# Designing a minibinder for a bacterial metal-dependent phosphohydrolase

Target sequence: MLNPIIESVLEKVKKQLSTSMPSHDWEHTKRVLKLAIHIGEKEGADVEILKLASLLHDIGREEQRKSGGEVCHAEAGAKMASRILKGLDLEPEKVEEVVHCIEVHRSKSDRQRRSLEAKVLYDADKLDGIGAVGIGRAFVFAGEIGARLYDKDFDIGEVDPESDVKTAYSQFLLSSKYVRDWILTEEGRRIAEDRHHFMVDFFERFNHEVEGEL

Starting binder: SKLRKLLRLVFRRYNGGDEDEEFDFYMSIAEAAVAYLESDDPEERRKARERMEKYPELSDLIRDIARVVENGEPLERFGDLVFKLYVKIMELL

In silico complex, binder last:
């Protein structure tokens, strides 16, 4: 009933990601797939390319981990995806586009030259880092690295970079609050604005509860 | 330095936790700007000055960021300025 090529790739990716960190697991891949399909349909992208690229986009994470970060997971993932897809009955041009999407899904340079599908994958991946899901992922990641639930009030002059700016709220203030500024597609930007406003509201409430005010 | 460590932490997060060629490019410019402001080594400062002379807007931004850290201003203010610095560096690509 489902596309046999998609099912084959899905099973390979699920197996490959079974040992990944909780913040970048198979569930992350599934959420990116759903976002990419939604955005791609609204933007007029090739959904088959998006399904394959979304499923495969993080497949190089283990190779990056083994190398201690010396190997970029986008580059390693592109090579792995090329090998997997060439073993399937796909047109060479479609294989090339999927591999391209994976290769560039992290880069902010040359954004104007990205295909629509590459833009959609980039947006879907970035959107999973914001909103209610993004907040949850930030707390999970903070727990993985031993960060506190929240920081004490401090100015930047008193902060210890090795311990103090790793909480979910610090991640929001230093990074995730700017994700909406990097979104490339119109539908992606609409989702980003909604998710951004949720994060603002969440942390306002969170900070009041920390102080016993609500 | 503390400023250098904070910039590296934020830029690494912008780069998805990776230290690839794009990260190395962004950090090399940020490190030159920090060296221009903070280094006591005349040779290091001279090299940093040569790089920063090409990018006067970055020099002004890094001075503002350093002042924010020295004055102990809120984390959000630091984050806003670092994002501006990152955007300006990206325009060099």
């Amino acid at each position: 009933m489902l596309n046999p090529i998609i099912e084959s790739v899905l099973e390979k990716v699920k197996k490959q990601l079974s040992t990944s960190m909780p913040s970048h697991d198979w569930e992350h891949t599934k959420r990116v797939l759903k976002l990419a399909i939604h955005i791609g349909e609204k933007e007029g992208a090739d959904v088959e390319i998006l399904k394959l690229a979304s499923l495969l986009h993080d497949i190089g994470r283990e190779e990056q981990r083994k190398s201690g970060g010396e190997v970029c997971h986008a580059e390693a993932g592109a090579k792995m995806a090329s090998r997997i897809l060439k073993g399937l009955d796909l047109e060479p041009e479609k294989v090339e586009e999927v591999v391209h999407c994976i290769e560039v899904h992290r880069s902010k340079s040359d954004r104007q030259r990205r295909s629509l599908e590459a833009k959609v994958l980039y947006d879907a991946d970035k959107l999973d880092g914001i909103g209610a899901v993004g907040i949850g992922r930030a707390f999970v990641f903070a727990g993985e690295i031993g960060a506190r639930l929240y920081d004490k009030d401090f100015d930047i002059g008193e902060v210890d970079p090795e311990s103090d700016v790793k909480t979910a709220y610090s991640q929001f203030l230093l990074s995730s609050k700017y994700v909406r500024d990097w979104i490339l597609t119109e539908e992606g930007r609409r989702i980003a604005e909604d998710r951004h406003h949720f994060m603002v509201d969440f942390f306002e409430r969170f900070n009041h509860e920390v102080e016993g005010e609500l | 330095s503390k400023l250098r460590k904070l910039l590296r932490l934020v830029f690494r997060r912008y780069n998805g936790g990776d230290e690839d060629e794009e990260f190395d490019f962004y950090m090399s410019i940020a490190e030159a700007a920090v060296a221009y402001l903070e280094s006591d080594d005349p040779e290091e400062r001279r090299k940093a000055r040569e790089r920063m002379e090409k990018y006067p807007e970055l020099s002004d931004l890094i001075r503002d960021i350093a002042r924010v850290v020295e004055n102990g201003e809120p984390l959000e203010r630091f984050g806003d300025l670092v994002f501006k610095l990152y955007v300006k560096i990206m325009e060099l690509l």

Every structure and binding outcome here is a computed prediction, not a measurement.

## E22→T

Q: Binder E22, in helix 2, hydrogen-bonds to target S107. How should E22→T rank in predicted binding against the incumbent, the best design so far?

A: Level with it, so the starting design stays. The shorter threonine makes no lasting target contact, suggesting that this hydrogen bond is dispensable.

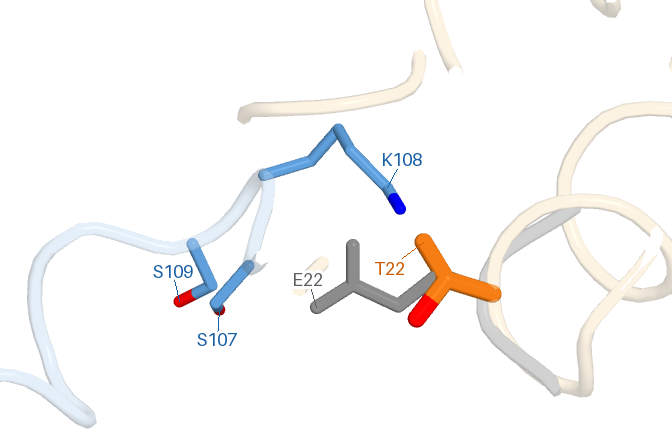
E22→T beside target S107, K108 and S109, with the old side chain gray, the new one orange and target residues blue. In every panel, a dashed line is a polar contact in that particular model; the description keeps to bonds found in a majority of the models.

## Y86→I

Q: Binder Y86, in helix 5, rests against target K108 and W182. How does Y86→I stack up on predicted binding?

A: Far behind the incumbent, with no reliable placement on the target. Isoleucine probably lacks the reach and flat face to lie against both tryptophan and the lysine chain.

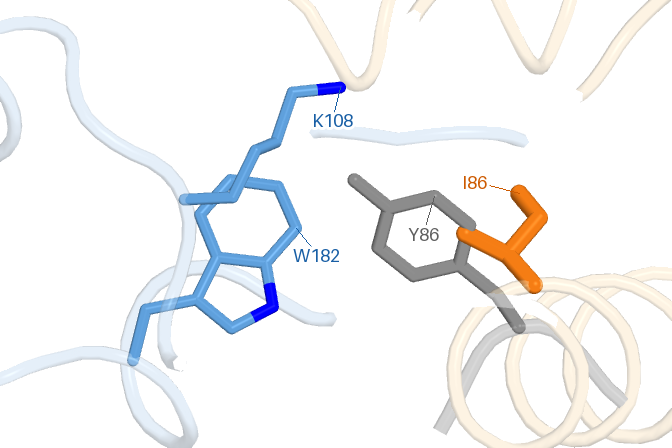
Y86→I with target K108 and W182.

## K2→R and E76→K

Q: Binder K2, in helix 1, hydrogen-bonds to the target backbone at I156, G157 and V159. Binder E76, in helix 5, touches target L173 and forms a salt bridge with K177. What do K2→R and E76→K do to predicted binding?

A: They boost it, and both are carried forward. R2 bonds to the I156 and V159 backbone, and binder K5 gains a salt bridge with target E162. Arginine's multiple donors may suit this loop, offsetting the like charge K76 brings near K177, but neither change is tested alone.

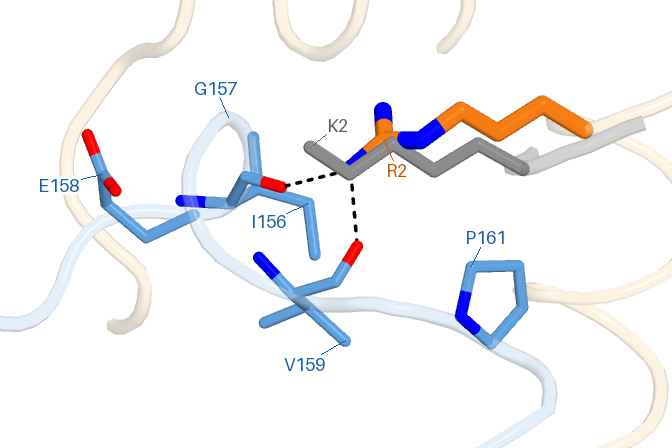
K2→R beside the target loop from I156 to P161.

## R2→E, R13→P, L75→I and F83→R

Q: Binder R2 bonds to the target's I156 loop, R13 to the V165 backbone. Binder L75 nestles among target F154, S170, L173 and L174, while F83 lies against Y178, D181 and W182. Where should a variant with all four changes rank?

A: Far below the incumbent in the prediction, without a dependable pose. Glutamate cannot donate bonds to backbone carbonyls, proline may disrupt helix 1, isoleucine reshapes the packing and arginine puts charge among aromatics. Any could contribute.

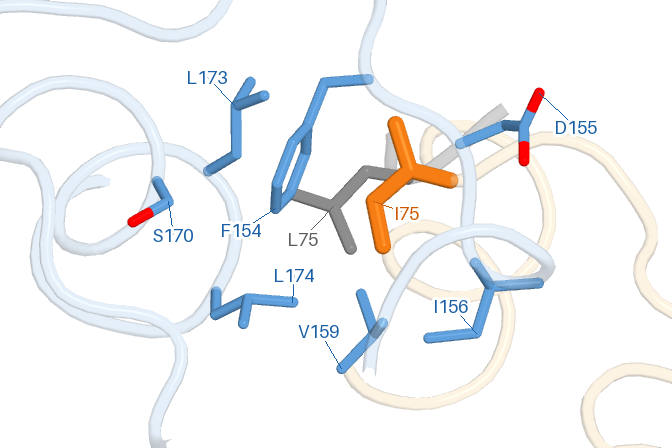
L75→I near target F154, S170, L173 and L174, with the variant laid onto the earlier design's pose.

## P74→V and L93→R

Q: Binder loop residue P74 grazes target F154, D155 and I156, and terminal L93 makes a backbone hydrogen bond to target R111. How do P74→V and L93→R compare with the incumbent?

A: Predicted binding falls far behind, and no convincing complex emerges. These light contacts explain little. Losing proline might loosen the turn into helix 5, or the arginine might repel R111.

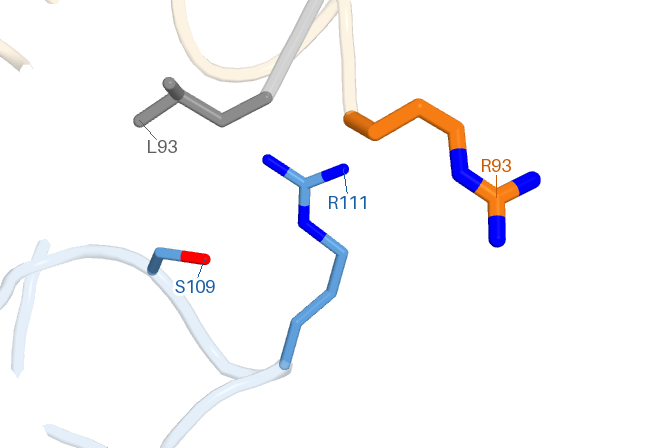
L93→R near target S109 and R111, superimposed on the earlier design's pose.

## F83→Y

Q: Binder F83, in helix 5, sits against target Y178, D181 and W182. How is F83→Y expected to affect binding?

A: It boosts predicted binding and joins the incumbent. Y83 keeps the aromatic packing and adds hydrogen bonds to D181 and W182. Its hydroxyl, the only addition, apparently suits the polar edge of this patch.

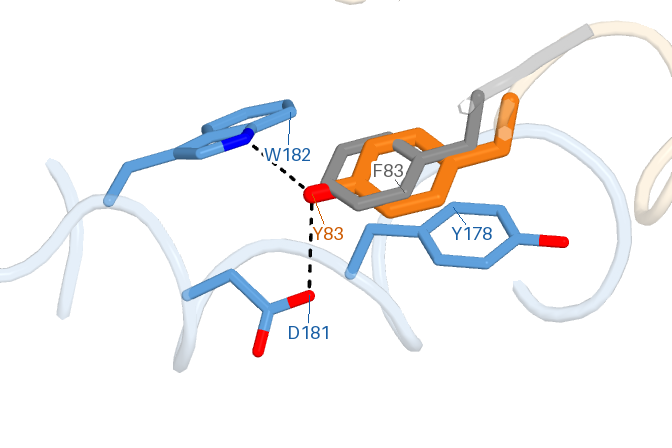
F83→Y with target Y178, D181 and W182.

## G16→E

Q: Binder loop residue G16 hydrogen-bonds through its backbone to target R106. Where does the prediction rank G16→E?

A: Level with the incumbent, which stays. E16 forms salt bridges with target R106 and K126 but also approaches the negative D125. Attraction and repulsion may roughly cancel.

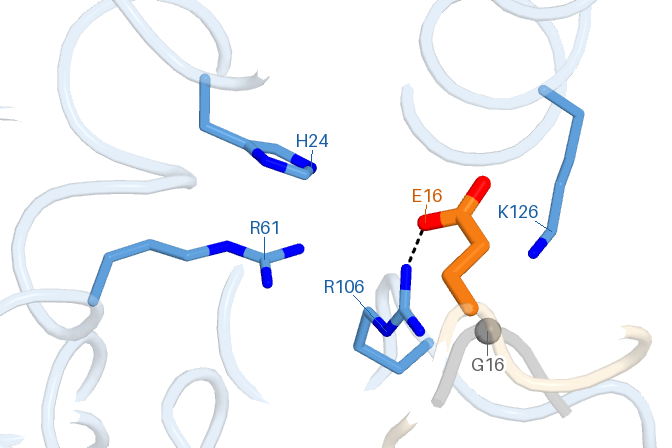
G16→E among target H24, R61, R106 and K126.

## Y14→W and K76→E

Q: Binder Y14, in helix 1, makes a backbone bond to target K108 and touches S175 and W182. Binder K76 meets target L173, close to the positive K177. How do Y14→W and K76→E stack up?

A: Behind the incumbent in predicted binding. W14 keeps its contacts and adds target Y178 and a bond to the L174 backbone, while E76 restores the K177 salt bridge. Binder L9 and E22 each lose a contact, but the contacts do not clearly explain the decline.

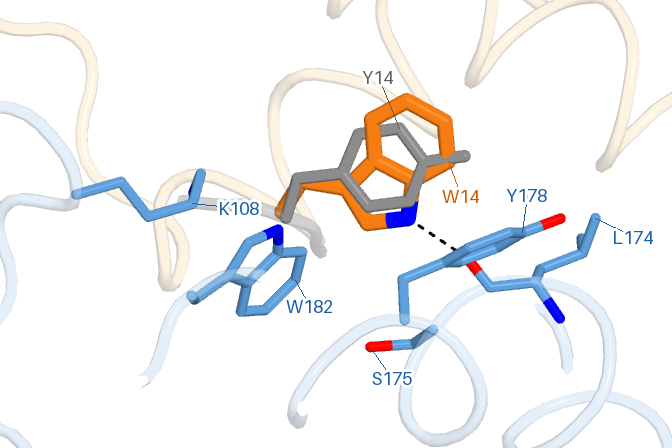
Y14→W with target K108, L174, S175, Y178 and W182.

## K5→R and Y83→F

Q: Binder K5, in helix 1, touches target P161 and pairs with E162. Binder Y83 hydrogen-bonds to target D181 and W182. What do K5→R and Y83→F do to modelled binding?

A: They erode it. R5 keeps the salt bridge, whereas F83 retains packing but loses both hydrogen bonds. Since adding that hydroxyl alone helped, its removal is the likelier cause.

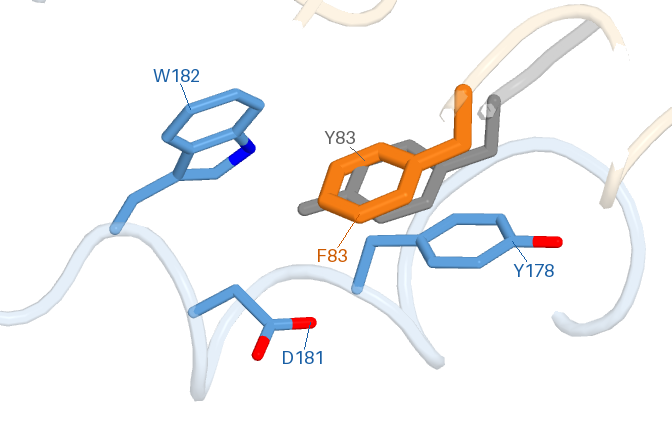
Y83→F with target Y178, D181 and W182.

## L75→H

Q: Binder L75, in helix 5, fits among target F154, I156, S170, L173 and L174. How should L75→H rank?

A: Far below the incumbent in predicted binding. H75 hydrogen-bonds to S170 and touches F154, D155, I156 and V159, but leaves both target leucines. A polar ring seems a poor replacement for leucine in this largely hydrophobic pocket.

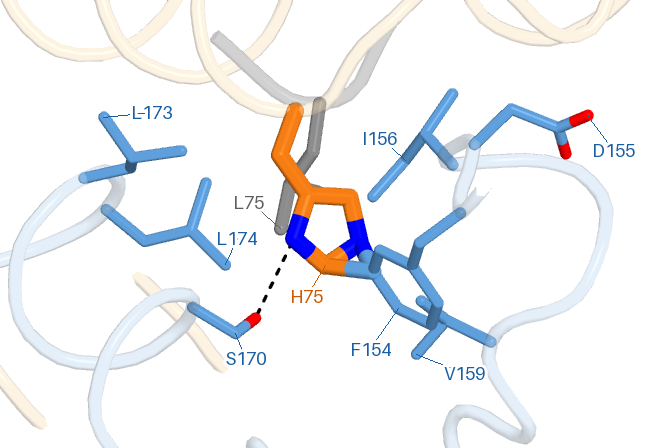
L75→H amid target F154, I156, S170, L173 and L174.

## R2→W

Q: Binder R2 hydrogen-bonds to the target backbone at I156, G157 and V159. How does R2→W compare on predicted binding?

A: It falls behind the incumbent. W2 only leans on target P161, and binder L9 and R13 lose contact with target D164. The loop's exposed carbonyls probably favor a flexible, positive donor over a bulky ring.

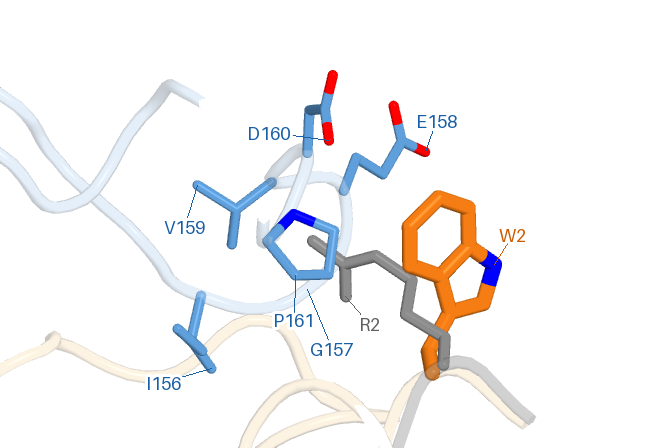
R2→W beside target residues I156 through P161.

## L9→E and Y83→I

Q: Binder L9, in helix 1, touches target D164. Binder Y83 lies against target Y178 and W182 and bonds to D181 and W182. How do L9→E and Y83→I affect predicted binding?

A: They erode it severely, leaving no trustworthy pose. Glutamate may repel D164, and isoleucine offers neither ring nor hydroxyl. Their effects cannot be separated.

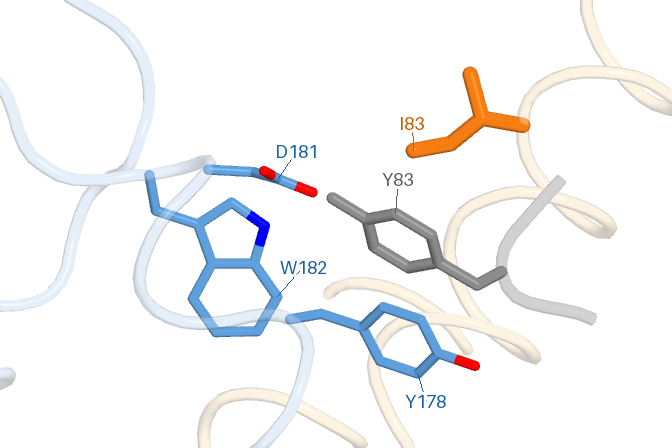
Y83→I near target Y178, D181 and W182, overlaid on the earlier design's pose.

## R2→F and E73→W

Q: Binder R2 bonds to the target's I156 loop, and binder loop residue E73 shares a backbone-to-backbone hydrogen bond with I156. Where should R2→F with E73→W rank?

A: Far below the incumbent, by prediction. The binder shifts: F2 lies along the loop without hydrogen bonds, W73 only brushes I156, and binder K5 loses target E162. Trading polar anchors for rings may unseat this end, though neither change is isolated.

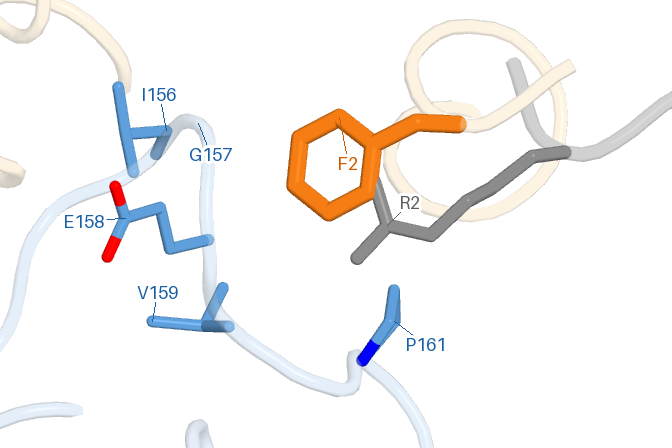
R2→F with target I156, G157, E158, V159 and P161.

## E22→K

Q: Binder E22 now hydrogen-bonds to target S107 and the backbone of K108 and S109. How does E22→K stack up?

A: Far behind the incumbent in predicted binding. K22 hardly reaches S107, and binder D18 and D80 lose bonds to target Q64 and Y178, respectively. Because threonine was tolerated earlier, the likelier problem is positive charge near target R106 and K108.

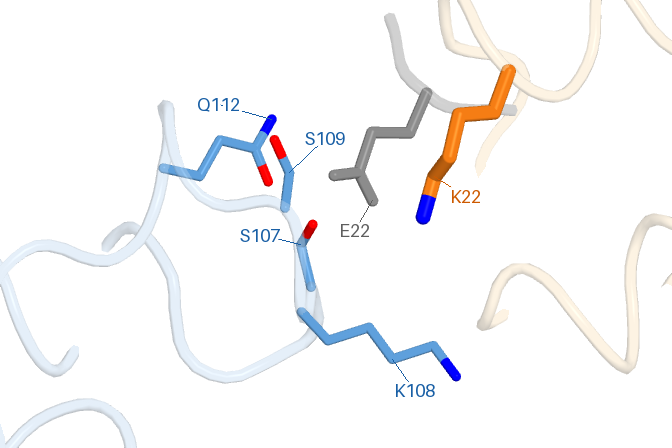
E22→K near target S107, K108, S109 and Q112.

## R13→Q, K76→E, D80→E and M90→Y

Q: Binder R13 pairs with target D164 and touches Q171 and S175. Binder K76 sits by target L173 and K177, D80 bonds to K177 and Y178, and M90 has no lasting contact. What do these four changes do to predicted binding?

A: They boost it, and all are kept. Q13 rests on S175, E76 regains the K177 salt bridge, E80 only skims Y178, and Y90 lies against target W182. Binder D18 also gains a salt bridge with target R61. The new aromatic contact and charge pairing may outweigh the lost bonds, but no single change can take credit.

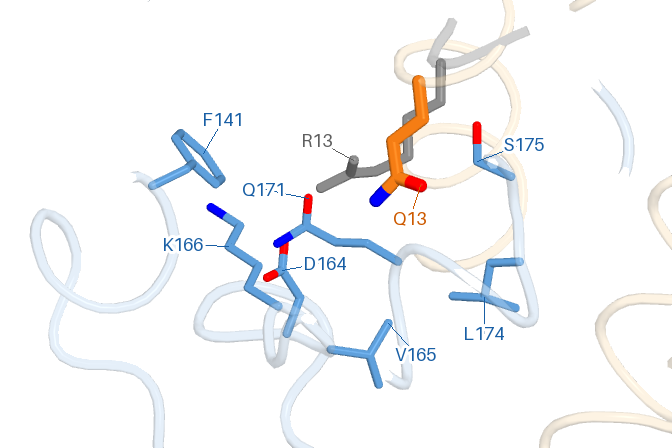
R13→Q near target D164, V165, Q171, L174 and S175.

## The final design

Final binder: SRLRKLLRLVFRQYNGGDEDEEFDFYMSIAEAAVAYLESDDPEERRKARERMEKYPELSDLIRDIARVVENGEPLERFGELVYKLYVKIYELL

This last variant is the overall best, with a confidently modelled interface and predicted binding far above the start. It carries K2→R, R13→Q, D80→E, F83→Y and M90→Y, while position 76 has returned to glutamate.

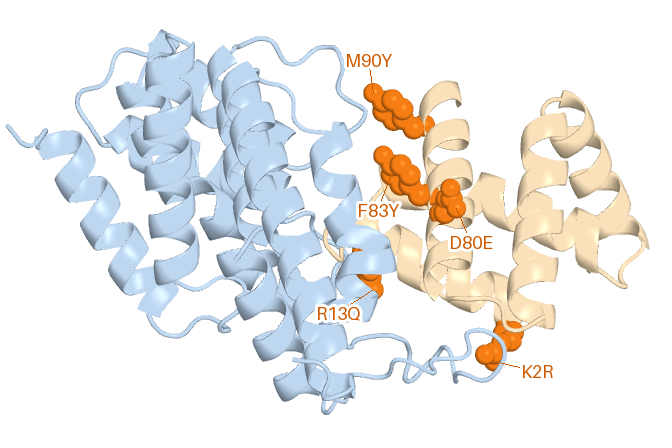
The final complex, with the target pale blue, the binder pale orange and side chains that differ from the start as orange spheres.

## What this target wants

The predictions favor aromatic side chains on binder helix 5 around target W182. Tyrosine at 83 packs while hydrogen-bonding to D181 and W182, and tyrosine at 86 spans K108 and W182. Y90 extends this patch, though its separate value is untested. Leucine suits binder position 75, beside target F154, L173 and L174, with binder F78 and V10 also covering L174.

Around these hydrophobic contacts, the models favor a positive hydrogen-bond donor at binder position 2 for the target's I156–V159 backbone. The best design also pairs binder K5 with target E162, D18 with R61 and R106, and E76 with K177, although lysine at 76 is tolerated.

The predictions argue against isoleucine at 86, histidine at 75, aromatics at 2 and lysine at 22. Extra contacts alone are no guide: the new salt bridges from position 16 bring no predicted gain.